Designing a minibinder against glutathione peroxidase

A surface built mostly of loops poses an awkward chemical problem. Exposed backbone groups lie among charged and hydrophobic side chains, so a binder must cover the greasy parts without stranding the polar ones away from water. Glutathione peroxidase presented such a site to a 67-residue helical minibinder. Nothing was measured in a laboratory: all structures were computed, and each effect was judged from the predicted interface.

Target sequence: MSSIYEFSANDLTGNVVHFKGFEGKVLLIVNTASKCGFTPQFAGLQELHTKYHDKGLVVIGFPCNQFGAQEPHEGAEIGEFCQKNYGVDFLMMDKVDVNGDHAHPIFDFLKHEQGGILTDAIKWNFTKFLVGRDGKVLDRYAPTTKPQDLEKDIEAALA

Starting binder sequence: QNYDFDNLTEDQSLELFKAMASALHRLLERGLISEEEQIRAFDRLERLHERDPRRAYEYLQRVRRAR

Predicted starting complex, target first:
């Protein structure tokens, strides 16, 4: 079984973040968009970060423009928009593709570990993946699952 | 667009879902549905699409015509 700790990604300022540095942490990984009808979920994700960060949760947003072209911003502008409008200060990565030949390897890994019924493909913004302290992908959540509805699963993973 | 629902590839099925989700979002942007209505409609749209893309398409058309 491959490990998420083999991967890296660029943050919004271009710095490389090595996922090996998250060993022992619970990860909540979300593909995001700043112009989506689910954008209020940024506030809920921030609430999870605030509540659980000191207990070992790392919330990680990956901006993605593949669903309705709803992430028109780039780089630092994405971070400024999210912070200004939703108070986001959890980790935001540089914009990526999540499906297709140019999908970021982390999302190929996540999709392989937690696929859908008919396809592994991510279908919309705010799809969520929960990763345990040992790097196992524990679950995948639909865009309509609110961040606060994840608290039971997050607490179990943190235990 | 004319869809052959009986012969959709995985890529075509995904593109169909994305087009439907975008159409639903446009109803929200125009104020024709509420945020709560959009969330409920999206959830049903996704569940139908997982099993039968034709039913999902027909459902979306009914939502659009009601507005």
């Amino acid at each position: 079984m491959s490990s998420i700790y083999e991967f890296s990604a660029n943050d919004l300022t271009g710095n490389v973040v090595h996922f090996k540095g998250f060993e022992g942490k619970v990860l909540l990984i979300v593909n995001t968009a700043s112009k989506c009808g689910f954008t209020p979920q940024f506030a809920g994700l921030q609430e999870l970060h605030t509540k659980y960060h000191d207990k070992g949760l790392v919330v990680i947003g990956f901006p993605c423009n593949q669903f309705g072209a709803q992430e028109p911003h780039e780089g630092a502008e994405i971070g400024e928009f999210c912070q200004k409008n939703y108070g986001v200060d959890f980790l935001m990565m540089d914009k990526v593709d999540v499906n297709g030949d140019h999908a970021h390897p982390i999302f190929d890994f996540l999709k392989h570990e937690q696929g859908g019924i008919l396809t592994d493909a991510i279908k919309w913004n705010f799809t969520k993946f929960l990763v345990g302290r040992d790097g196992k992908v524990l679950d995948r959540y639909a865009p309509t699952t609110k961040p606060q509805d994840l608290e039971k699963d997050i607490e179990a993973a943190l235990a | 667009q004319n869809y052959d629902f009986d012969n959709l590839t995985e890529d075509q099925s995904l593109e169909l879902f994305k087009a439907m989700a975008s159409a639903l979002h446009r109803l929200l942007e125009r104020g024709l549905i509420s945020e709560e209505e959009q969330i409920r409609a999206f959830d049903r749209l996704e569940r139908l699409h997982e099993r039968d893309p034709r039913r999902a398409y027909e459902y979306l058309q009914r939502v659009r015509r009601a507005r």

The starting design could not be placed confidently on the target. It served as the first running best, and each variant was made from, and compared with, the running best at that point. All mutations were in the binder.

1. Introducing H25D+E50D was predicted to raise binding greatly. The binder now adopted a defined position. On helix 1, D25 hydrogen-bonded to target Q70 and the backbone of target G37, while on helix 2, D50 formed a salt bridge with target K123. The short carboxylates plausibly anchored the helices at separate polar spots, although neither mutation was tested alone. Both were carried forward.

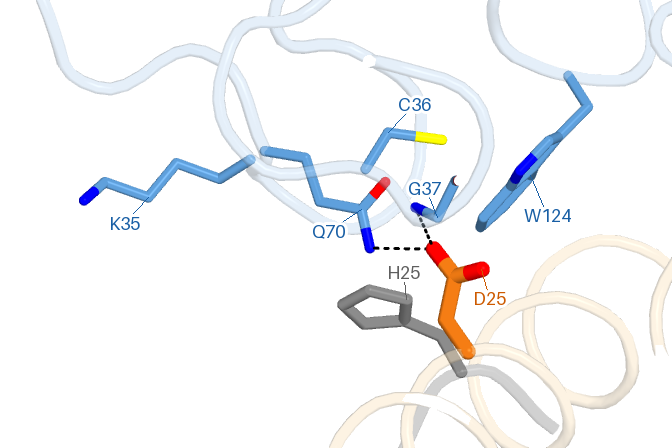
H25D is shown near target K35, C36, G37, Q70 and W124, with the old side chain gray, the new one orange and target residues blue. Throughout, dashed lines are the polar contacts of just the one model drawn; some don't hold up in repeat predictions, and the text doesn't count them.

2. For the binder carrying D25E+Q38F+F42L, the modelled association was strongly disfavored relative to the running best. Previously, D25 had made its hydrogen bonds, Q38 on helix 2 had rested on target F38, and F42 had lain against target F38, W124, P143 and T144. Afterward, no reliable placement remained. Lengthening a polar anchor or reshaping the aromatic contacts could each have been responsible.

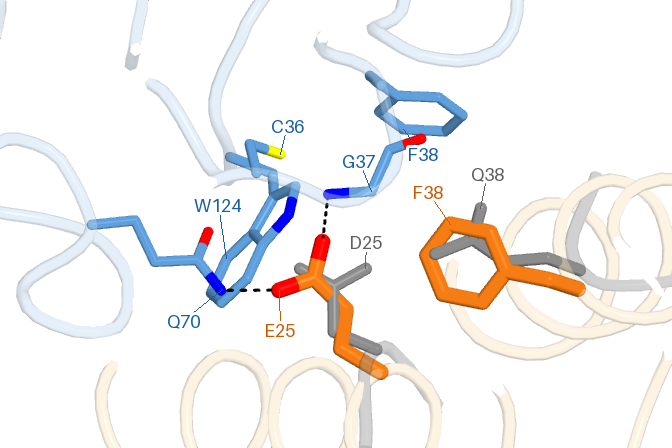
D25E+Q38F is shown with target C36, G37, F38, Q70 and W124.

3. Variant Q38Y was predicted to be affinity-enhancing. Glutamine had touched only target F38, whereas tyrosine covered target G37 as well, although binder L28 lost its contact with that glycine. A flat ring probably suited the exposed backbone and the neighboring phenyl group. Y38 was kept.

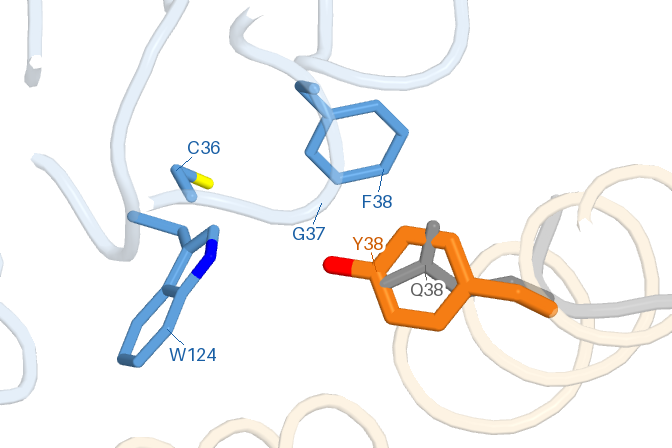
Q38Y is shown with target C36, G37, F38 and W124.

4. Predicted affinity for the D43P variant went down sharply. D43 on helix 2 had leaned against target T144, and with proline the binder had no dependable position. Proline lacks a backbone NH and may have distorted the helix, but losing the aspartate itself could also have mattered.

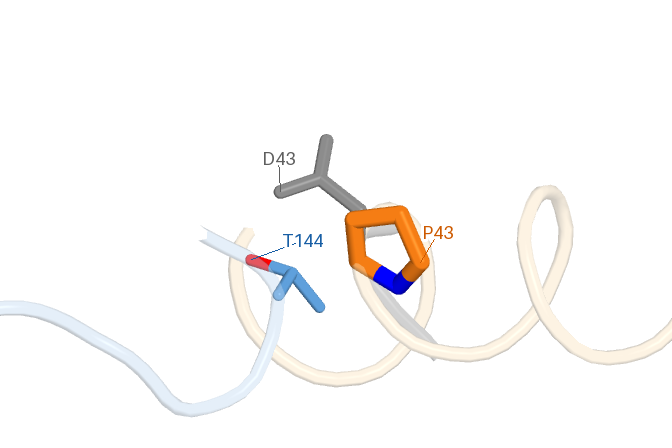
D43P is shown beside target T144.

5. Introducing H49E lowered predicted binding severely. On helix 2, the histidine's hydrogen bond to target K123 became a salt bridge, an apparent gain that did not explain the result. Binder D50 already paired with that lysine, so an adjacent carboxylate may have added more repulsion and desolvation cost than attraction.

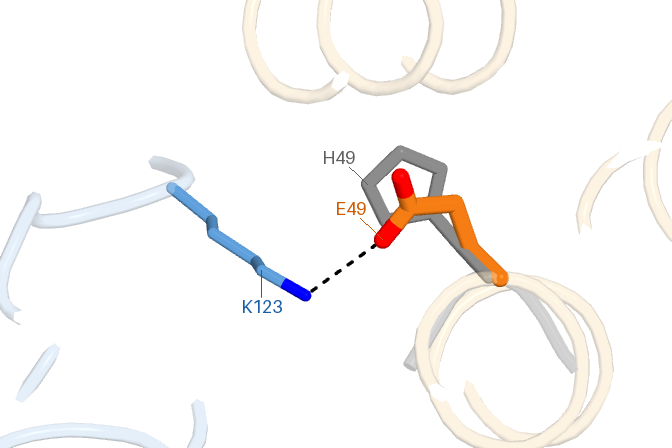
H49E is shown beside target K123.

6. With D25R, the computed association was heavily disfavored. The aspartate had hydrogen-bonded to target G37 and Q70, whereas the arginine variant could not be positioned with confidence. Arginine is long, positive and a hydrogen-bond donor, so it probably could not stand in for a compact acceptor.

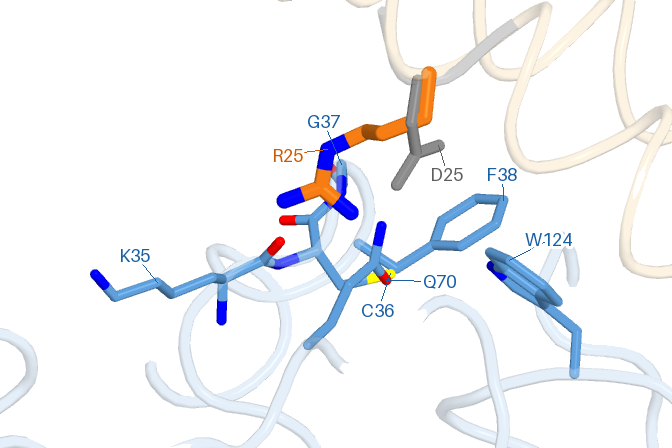
D25R is overlaid on the earlier design's pose near target K35, G37, F38 and Q70.

7. Variant D43I was predicted to be strongly affinity-lowering. Replacing the aspartate beside target T144 again left the complex without a reliable arrangement. Isoleucine retains its backbone NH, so a defect peculiar to proline could not account for both results. A preference for a small polar or acidic residue could.

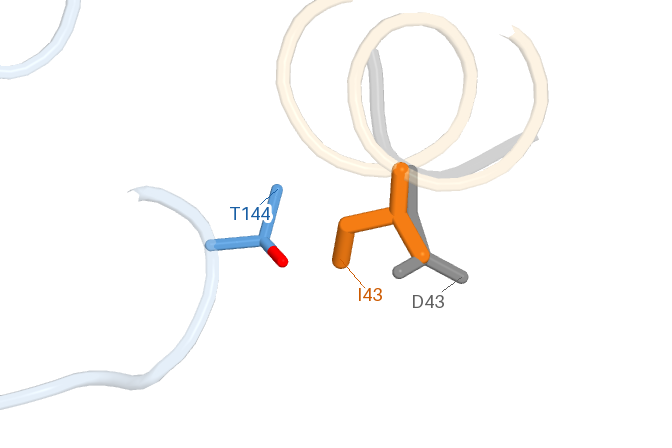
D43I is overlaid on the earlier design's pose beside target T144.

8. Predicted affinity for the L14R variant fell steeply. L14 on helix 1 had packed against target K123, and arginine left the binding mode uncertain. Lysine offers a hydrocarbon stem that leucine can cover, whereas another positive charge nearby was probably repelled.

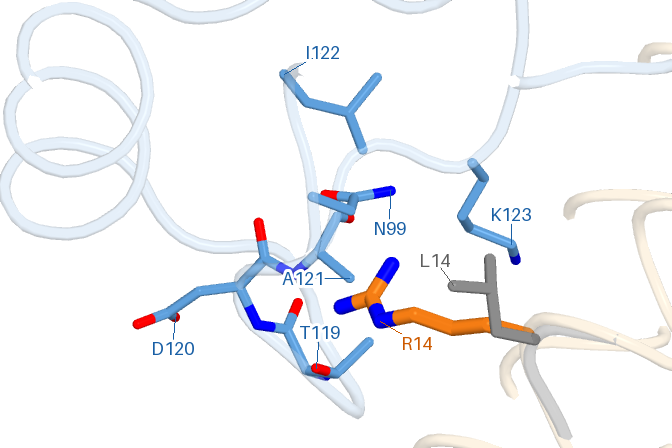
L14R is overlaid on the earlier design's pose near target N99 and T119 through K123.

9. Introducing E10F+L14T+I39G was expected to lower binding greatly. On helix 1, E10 had grazed target L118 and T119, and F10 settled against T119, but T14 lost the leucine's contact with target K123. On helix 2, I39 had brushed target F38 and T144, while G39 brushed only T144. Binder L28 regained target G37. Lost packing at position 14 or a helix loosened by glycine may have outweighed the gains, but the effects could not be separated.

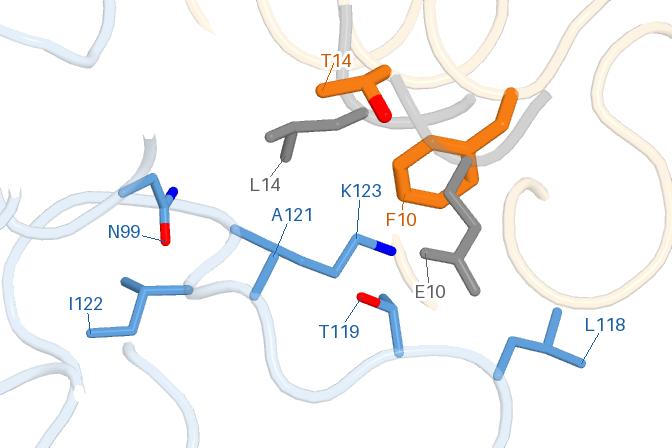
E10F+L14T is shown with target L118, T119, I122 and K123.

10. For the binder carrying K18I, the modelled association was favored over the running best. K18 on helix 1 had hydrogen-bonded to the backbone of target Q66 and lain against target F67 and W124. Isoleucine gave up the hydrogen bond but kept both aromatic contacts, and binder L28 returned to target G37. An uncharged side chain was probably easier to bury against these rings. I18 was carried forward.

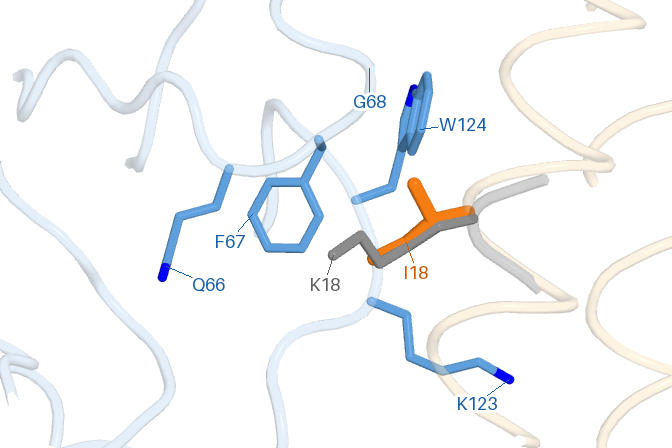
K18I is shown with target Q66, F67, G68, K123 and W124.

11. Variant F42L was computed to be affinity-lowering. Phenylalanine had spanned target F38, W124, P143 and T144, but leucine reached only F38 and T144, and binder I18 also lost touch with W124. The broad ring apparently bridged a patch too wide for leucine. This mutation may therefore have contributed to the loss in variant 2.

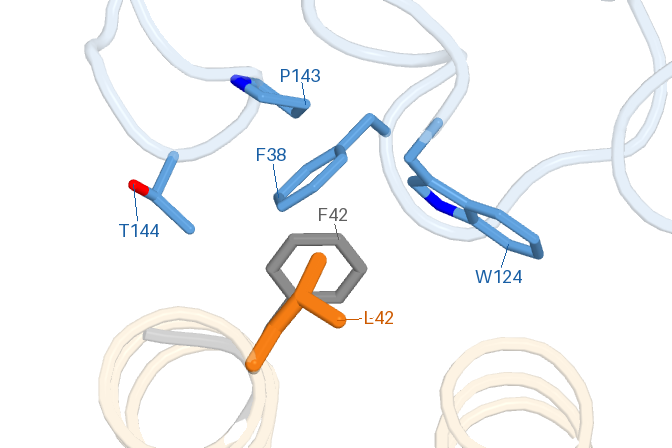
F42L is shown with target F38, W124, P143 and T144.

12. Predicted affinity for the S22T+E29K+R64L variant went up. On helix 1, T22 only skimmed target G68 and W124, as serine had. E29 had lacked a steady partner, whereas K29 hydrogen-bonded to the backbone of target K35. Position 64 on helix 3 made no lasting contact before or after, and binder D50 gained packing against target I117. The lysine's reach to a backbone carbonyl offered a plausible explanation, but no mutation was isolated. All three were kept.

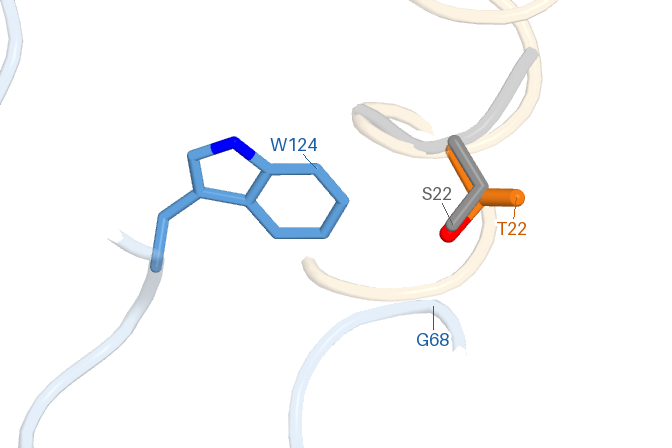
S22T is shown with target G68 and W124.

13. Introducing R55A left predicted binding essentially intact. Neither side chain at this helix 3 position engaged the target steadily. Binder D43 gained a hydrogen bond to target T144 without evident benefit, and the mutation was not retained.

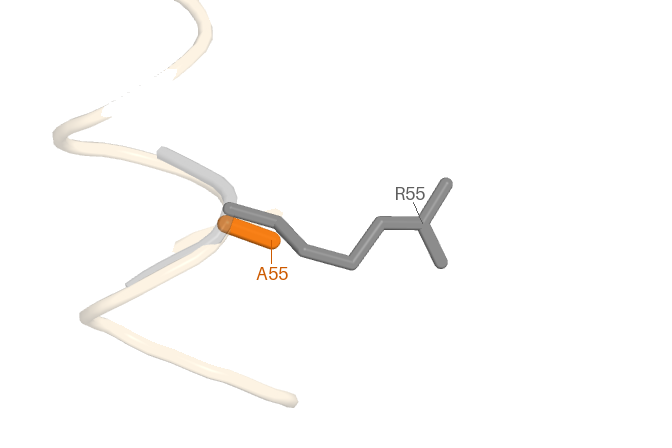
R55A is shown with no target residue close enough to draw.

14. With I33V, the modelled association was on par with the running best. This loop residue had no persistent target contact in either form, so removing a methyl group probably changed little at the interface. I33 remained.

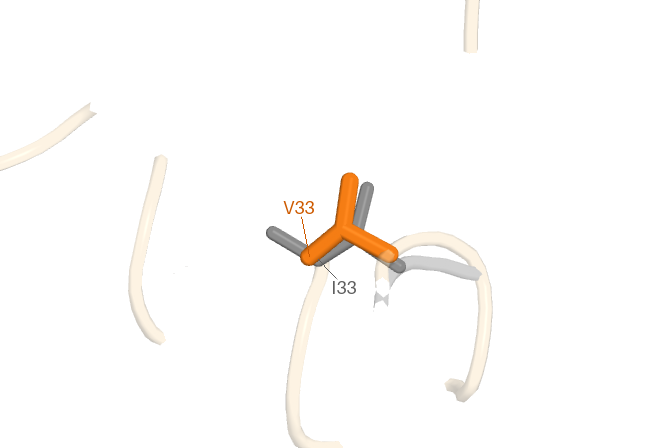
I33V is shown with no target residue within drawing range.

15. Variant E10D+R55A was predicted to be affinity-preserving. Shortening the acid at position 10 removed its faint contacts with target L118 and T119, and position 55 again had no steady partner. Those glancing contacts evidently contributed little. Neither mutation was kept.

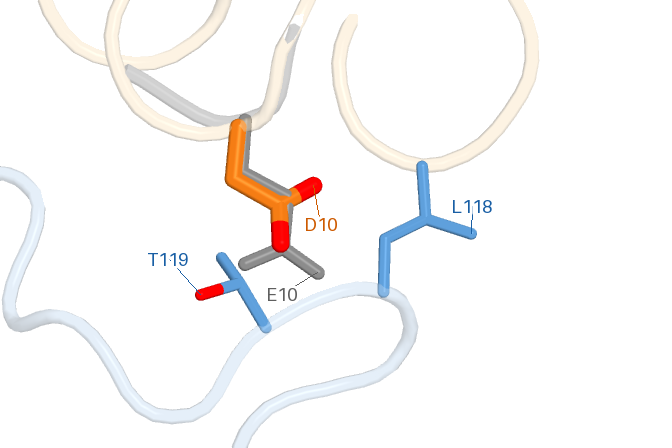
E10D is shown with target L118 and T119.

16. Predicted affinity for the E10D+A19R+L45A variant went down. D10 rested on target T119, which E10 had only grazed, and binder D43 gained a hydrogen bond to target T144. Positions 19 on helix 1 and 45 on helix 2 had no steady target contact before or after, so the contacts did not explain the loss. Because E10D had been tolerated in variant 15, A19R or L45A may have unsettled the binder's own fold.

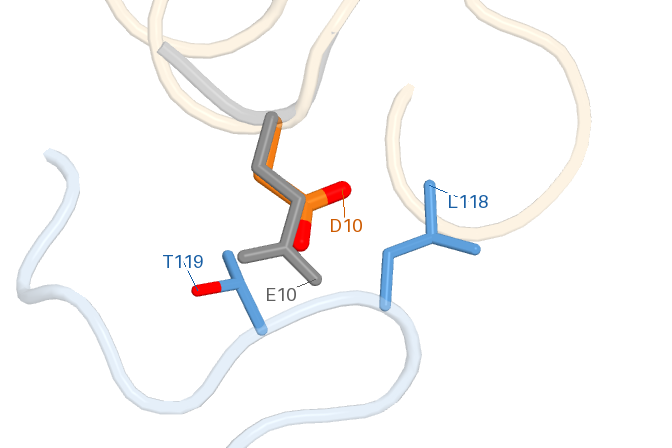
E10D is shown in this variant beside target L118 and T119.

17. Introducing I39V was expected to leave binding about the same. Both branched side chains packed against target T144, suggesting that the extra methyl group of isoleucine was dispensable. The running best was unchanged.

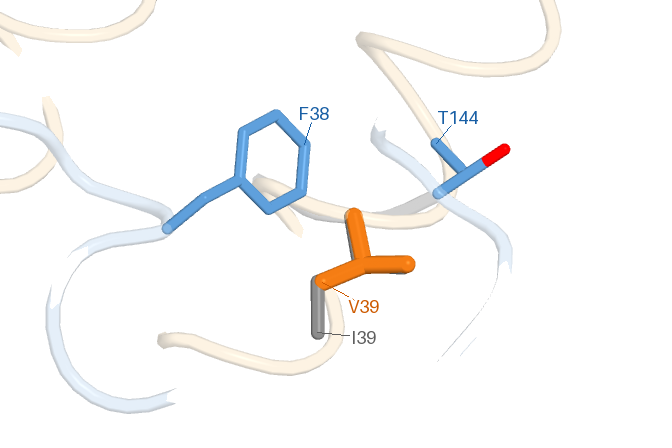
I39V is shown with target F38 and T144.

The best design overall was variant 12, which carried K18I+S22T+H25D+E29K+Q38Y+E50D+R64L. Its interface was modelled with confidence, and its predicted binding was far better than that of the starting design.

Final binder sequence: QNYDFDNLTEDQSLELFIAMATALDRLLKRGLISEEEYIRAFDRLERLHDRDPRRAYEYLQRVLRAR

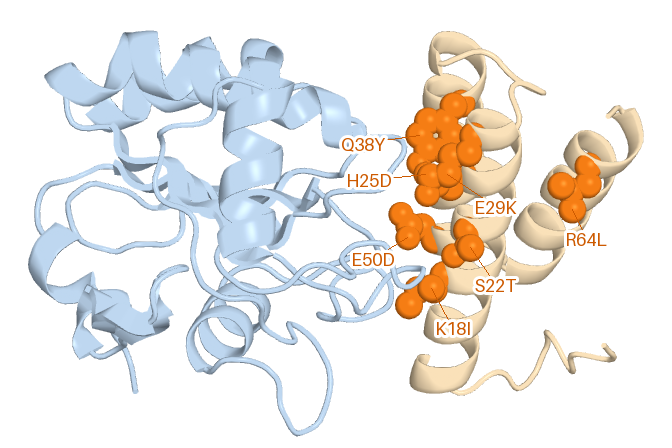
The final complex is shown with the target pale blue, the binder pale orange and the side chains that differ from the start as orange spheres.

The predictions favored a hydrophobic center flanked by polar anchors. At the center, they preferred aromatic rings at binder positions 38 and 42, with tyrosine over target G37 and F38 and phenylalanine across target F38, W124, P143 and T144. Nonpolar I18 suited target F67 and W124, while binder A21, L28 and I39 completed the packing, with valine serving about equally at 39.

On one flank, the favored design placed a short acid, D25, against target G37 and Q70, and a long donor, K29, against the backbone of target K35. On the other, it surrounded target K123 with hydrophobic L14 and F17, a hydrogen bond from H49 and a salt bridge from D50. K29 and D50 arrived with other mutations, so their individual worth remained uncertain.

The predictions argued against arginine at binder position 14 or 25, a second acid at 49, leucine in place of the ring at 42, and proline or isoleucine in place of D43. An added salt bridge or hydrogen bond did not by itself improve predicted binding, and giving one up could accompany a gain when the new side chain better matched its surroundings.